User: The target is UniProt F1RD40, with this sequence: FNISVQSGYEAISQELCVVTCLKDLTSVVDIKTSSRPAMIGSLTDGSTETFWESGDEDKNKTKSITISCVKGINASYVSVHVDNSRDIGNKVTSMIFLCGKAVEDLCRIKQIDLDSRHMGWVTSELPGGDHHVIKIELKGPENTLRVRQVKVLGWKEGESIKIAGQISASVAQQKNCEA
The starting antibody Fv is: VH: QVQLVQSGAEVKKPGASVKVSCKASGYTFTDYDINWVRQATGQGLEWMGWMNPYSGDTYYAQKFQGRVTMTRNTSISTAYMELSSLRSEDTAVYYCAREGYDWNYFDYWGQGTTVTVSS VL: QSVLTQPPSVSAAPGQKVTISCSGSSSNIGDNYVSWYQQLPGTAPKLLIYDNNKRPSGIPDRFSGSKSGTSATLGITGLQTGDEADYYCGTWDSSLSAGYVFGGGTKLTVL
Where is the site?

Expert: It spans target residues D30 to I40 and the charged loop from D56 to T62, along with V103, E104 and K135. Binder residues carry H: or L: for the heavy or light chain, and numbering runs sequentially along each chain. All structures and outcomes here are computed predictions, not measurements.

User: H:Y101, in CDR-H3, rests against V103. Is it true that H:Y101D would leave binding unaffected?

Expert: No, predicted binding drops. The aspartate still touches V103 but sits near E104, so charge repulsion and the lost ring are likely causes. The edit is discarded.

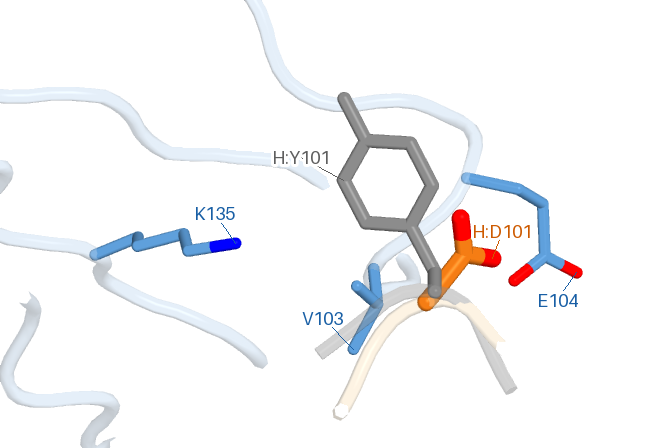
H:Y101D near V103, E104 and K135, with the old side chain gray, the new one orange and target residues blue. In every panel, a dashed line is a polar contact in that particular model; a bond that most other predictions lack is treated as absent in the text.

User: H:S55 has no stable contact, H:Y101 touches V103, and H:W103 grazes K32 and K61. How does affinity change with H:S55E, H:Y101W and H:W103Y?

Expert: Predicted affinity holds steady, so the parent sequence, the best design so far, stays. H:W101 keeps V103, H:Y103 hydrogen-bonds to the backbone of K32, T33 and S34, and H:E55 engages nothing. The added bonds bring no evident net gain.

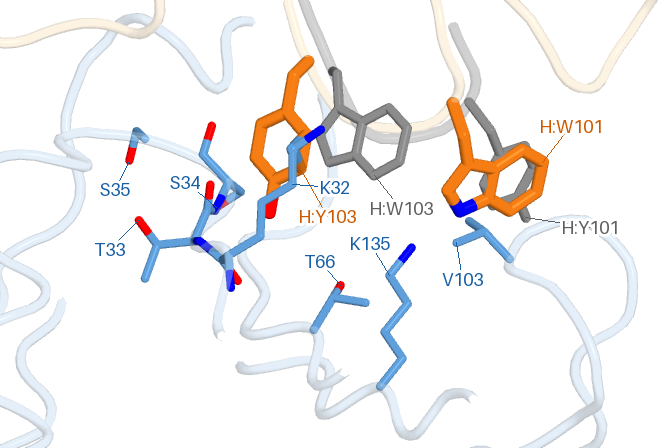
H:W103Y and H:Y101W with K32, T33, S34 and V103.

User: Take H:Y101W and H:W103Y again, now with L:G99H, at a CDR-L3 position without lasting contact. Which binds more tightly, this candidate or the parent sequence?

Expert: The parent sequence, by a wide predicted margin. The candidate cannot be placed reliably on the target. Since the aromatic pair is tolerated in the previous candidate, suspicion falls on the histidine, which may not fit where glycine does.

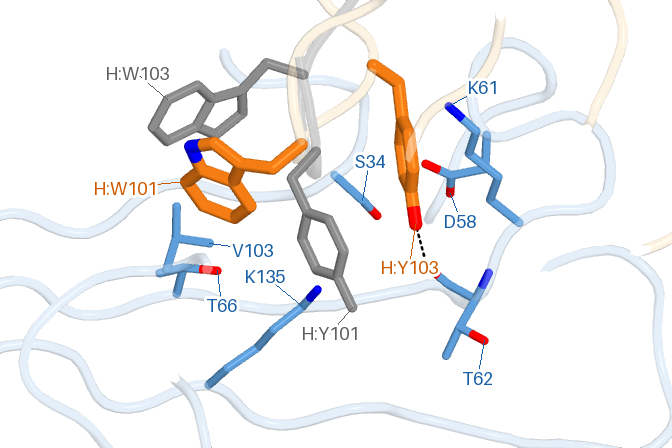
H:W103Y and H:Y101W with S34, K61, T62 and V103.

User: H:W50 lies against K59 and N60. H:N104 and L:W92 touch E57, the asparagine also bonding to its backbone. Would H:W50L, H:N104W and L:W92N leave binding unaffected?

Expert: No, predicted binding drops sharply, and the candidate is discarded with its placement uncertain. Removing both contacting tryptophans while adding bulk at H:104 plausibly spoils the fit against the charged loop, though no single edit can be blamed.

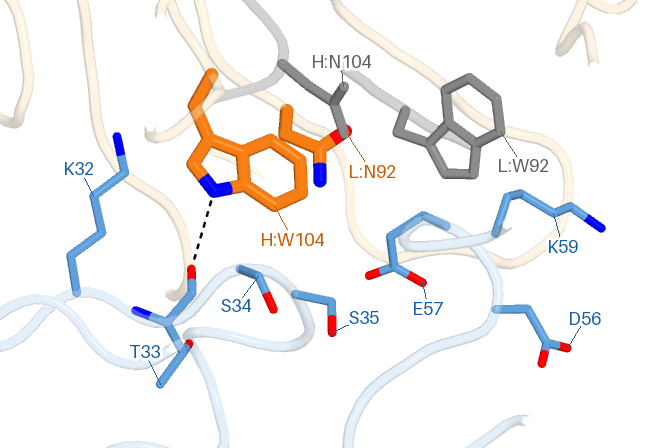
H:N104W and L:W92N with S34, D56, E57 and K59.

User: L:L96 makes no consistent contact. Describe the effect of L:L96Y together with H:Y101W and H:W103Y.

Expert: Predicted affinity rises, and this becomes the parent sequence. H:W101 touches V103 and E104 and hydrogen-bonds to the V103 backbone. H:Y103 sits against S34 and K61 and bonds to the T62 backbone. Rings with hydrogen-bond donors may suit this exposed backbone. However, L:Y96 engages nothing, and the contacts leave unclear why the pair fares better in its company.

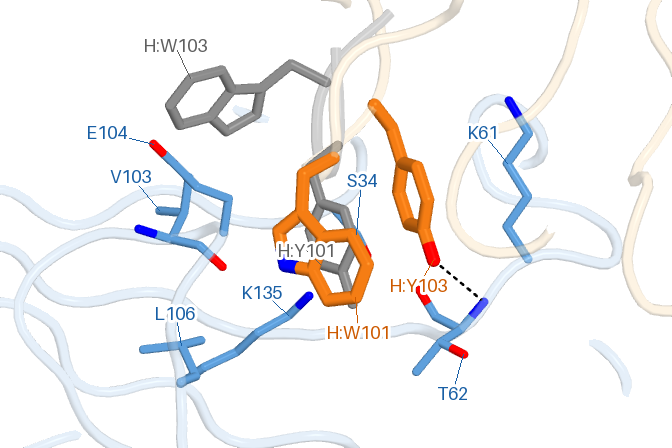
H:W103Y and H:Y101W with S34, K61, T62, V103 and E104.

User: Neither H:G100 nor L:Y96 holds on to the target. Which binds more tightly, a candidate with H:G100R and L:Y96L or the parent sequence?

Expert: The parent sequence is predicted to, and it stays. H:R100 touches V103 and bonds to K61 through its own backbone, but H:W101 loses its bond to V103 and H:D102 its salt bridge to K32. Replacing glycine may reshape CDR-H3 at its neighbours' expense.

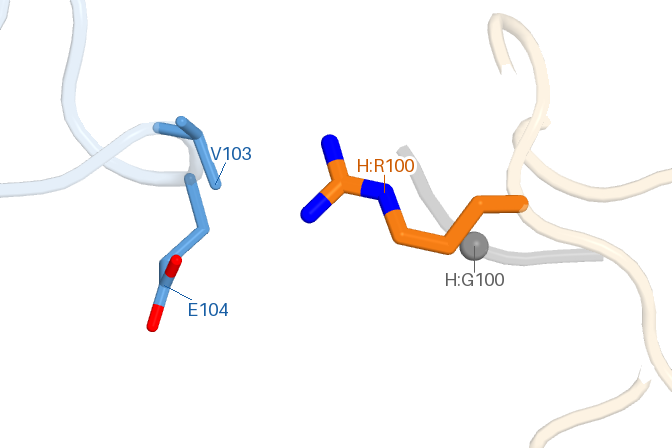
H:G100R with V103 and E104.

User: H:D102 holds K32 by a salt bridge and a backbone hydrogen bond, while H:N104 bonds to E57. Is binding unaffected by H:D102G, H:N104D and L:Y96L?

Expert: No, it is predicted to fall steeply, so the edits are dropped. No dependable bound arrangement emerges. The likely trouble is that K32 loses an acidic partner while a new acid arrives beside E57.

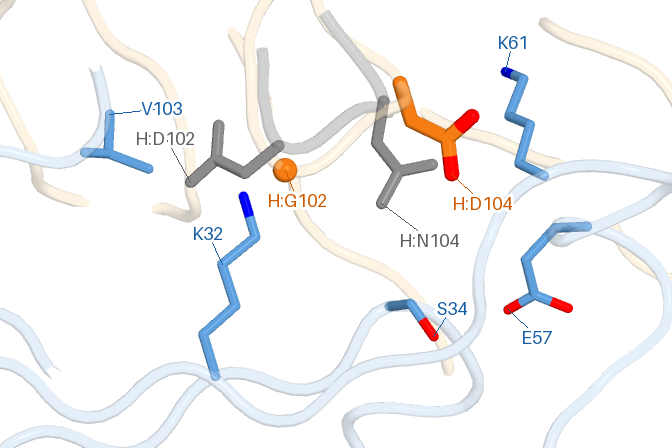
H:N104D and H:D102G with K32, S34 and E57.

User: H:D31, L:Y96 and L:S97 all lack stable contacts. What happens to affinity with H:D31S, L:Y96L and L:S97E?

Expert: Predicted affinity falls, and the parent sequence stays. The new residues engage nothing either. H:W101 gains contact with T66 and K135 but loses its V103 hydrogen bond, and L:N32 loses E57. The effect appears indirect, and its source is unclear.

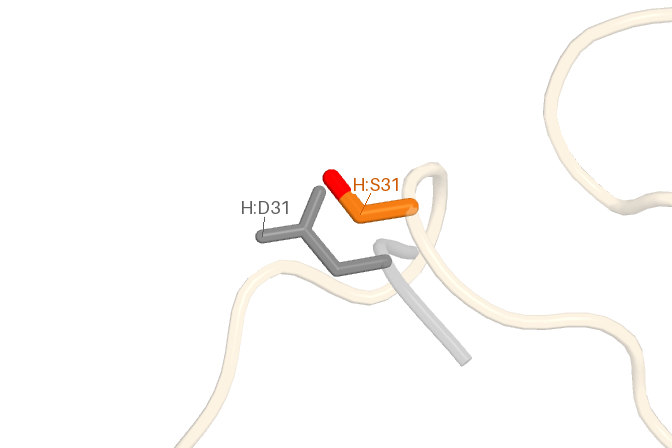
H:D31S, with no target residue close enough to draw.

User: L:D31 brushes R36, P37 and A38, while H:S55 has no regular partner. Does a candidate with H:S55T, L:D31E and L:Y96L bind more tightly, or does the parent sequence?

Expert: Neither; they are predicted to be equivalent, so nothing is adopted. The longer L:E31 forms a salt bridge with R36 but also approaches D56, so attraction and repulsion may cancel.

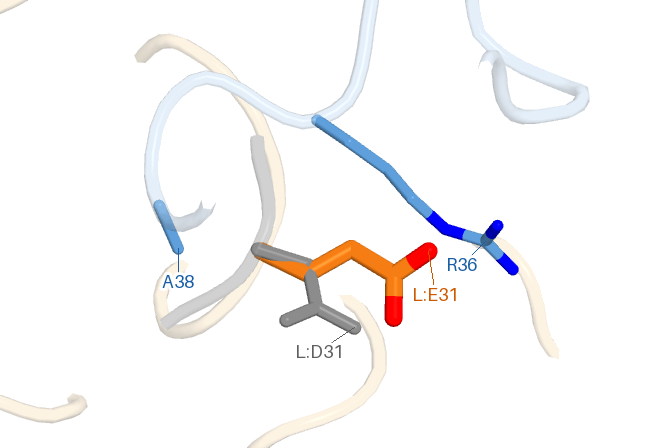
L:D31E with R36 and A38.

User: H:Y105 only skims K32. Describe the change from H:Y105F with L:Y96L.

Expert: Predicted affinity holds steady, and the parent sequence is kept. H:F105 skims K32 just as lightly. This suggests that neither the hydroxyl at H:105 nor the tyrosine at L:96 contributes much.

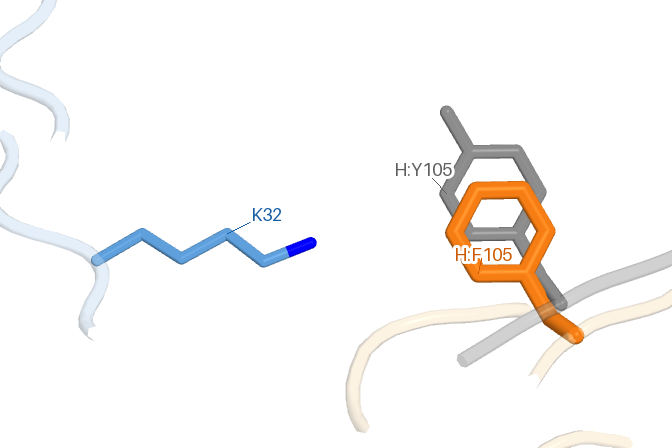
H:Y105F with K32.

User: H:N104 bonds to E57 and L:N32 leans on it, while L:S35, L:Y96 and L:Y100 have no lasting contacts. Would H:N104Q, L:N32K, L:S35R, L:Y96L and L:Y100V leave binding unaffected?

Expert: No, predicted binding rises greatly, and all these edits enter the parent sequence. L:K32 forms salt bridges with D56 and E57, despite lying near R36, which now pairs with L:D31. H:Q104 still touches E57 and reaches the S34 backbone with a hydrogen bond. L:R35, L:L96 and L:V100 find no steady partners. A positive charge facing the acidic pair is a plausible explanation, as is glutamine's longer reach, but neither is isolated.

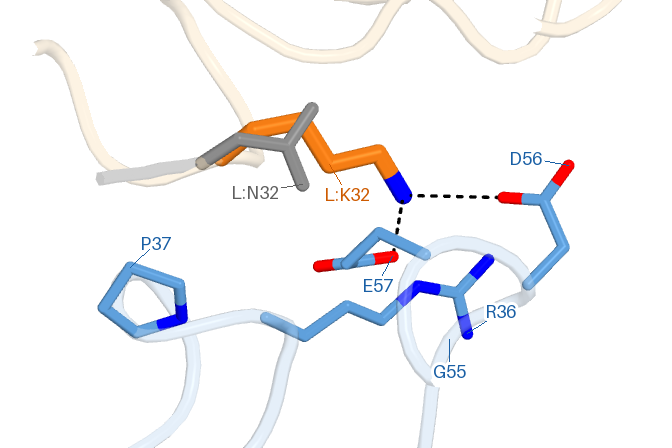
L:N32K with R36, D56 and E57.

User: H:W101 touches E104 and bonds to the V103 backbone, and H:Q104 contacts S34 and E57. Which binds more tightly, a candidate with H:W101F and H:Q104P or the parent sequence?

Expert: The predictions favor the parent sequence, which stays. H:F101 merely grazes K61 and K135, and H:P104 has no stable contact. Other contacts shift, with H:D102 gaining a salt bridge to K135 and H:D57 losing its bond to N60. Neither new side chain can donate a hydrogen bond, and proline may also distort the loop.

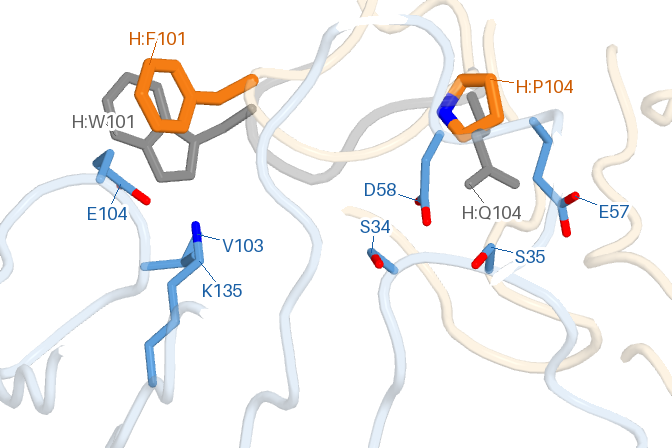
H:W101F and H:Q104P with S34, E57, V103 and K135.

User: L:G90 has no steady contact. Is binding unaffected when L:G90A accompanies H:W101F and H:Q104P?

Expert: No, predicted binding falls below that of the parent sequence, which stays. H:F101 only brushes V103 and K135, H:P104 hardly reaches E57, and H:D33 loses its salt bridge to K61. L:A90 engages nothing and apparently cannot make up for the CDR-H3 changes.

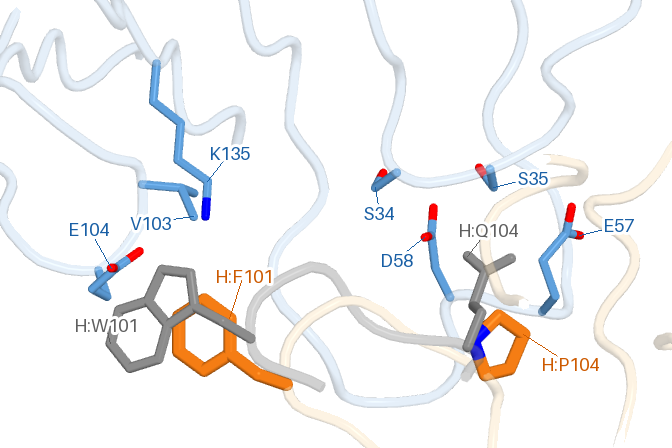
H:W101F and H:Q104P with S34, E57, V103 and E104.

User: H:W101 contacts V103 and E104, whereas H:D31 and L:R35 have no regular target partners. Describe the effect of H:D31S, H:W101F and L:R35H.

Expert: Predicted affinity rises slightly, making this the parent sequence. H:F101 rests on V103 without the hydrogen bond, and H:S31 and L:H35 make no stable contacts, so the contacts do not explain the gain. Phenylalanine being tolerated here points to proline as the likelier problem in the H:Q104P candidates.

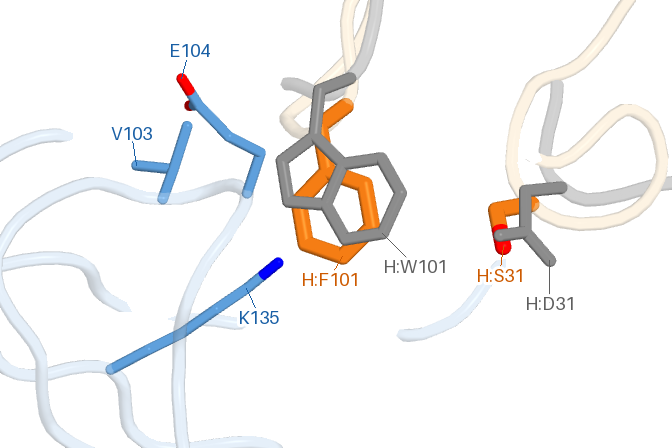
H:W101F and H:D31S with V103, E104 and K135.

User: Which design is best overall?

Expert: That last candidate, which has a confidently modelled interface and is predicted to bind far better than the start. It carries H:D31S, H:Y101F, H:W103Y, H:N104Q, L:N32K, L:S35H and L:Y100V.
Its sequence is: VH: QVQLVQSGAEVKKPGASVKVSCKASGYTFTSYDINWVRQATGQGLEWMGWMNPYSGDTYYAQKFQGRVTMTRNTSISTAYMELSSLRSEDTAVYYCAREGFDYQYFDYWGQGTTVTVSS VL: QSVLTQPPSVSAAPGQKVTISCSGSSSNIGDKYVHWYQQLPGTAPKLLIYDNNKRPSGIPDRFSGSKSGTSATLGITGLQTGDEADYYCGTWDSSLSAGVVFGGGTKLTVL

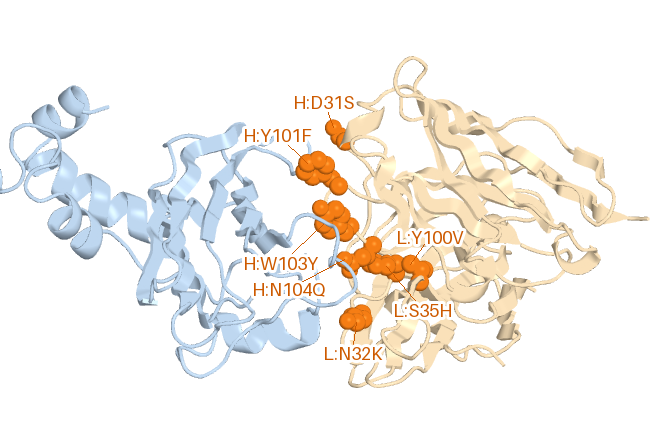
The whole final complex, with the target pale blue, the binder pale orange and side chains that differ from the start as orange spheres.

User: What does this target want from a binder?

Expert: The predictions favor matching its charges locally. Acids meet its basic residues: H:D102 and L:D51 at K32, H:D33 and H:E99 at K61, and L:D31 at R36. Lysines meet its acids: L:K32 at D56 and E57, and L:K54 at D30.

They also favor aromatic packing, with a ring at H:101 against V103, H:W50 against N60 and K61, and L:W92 against D56 and E57. Hydrogen-bond donors complete the interface, as H:Y103, H:Q104 and L:Y33 reach the backbone of T62, S34 and T33 respectively, and L:S94 bonds to D56.

They disfavor aspartate at H:101, near E104. Less certainly, because these edits come in combinations, they disfavor replacing the glycines at H:100 and L:99, removing H:D102, H:W50 or L:W92, and putting tryptophan, aspartate or proline at H:104.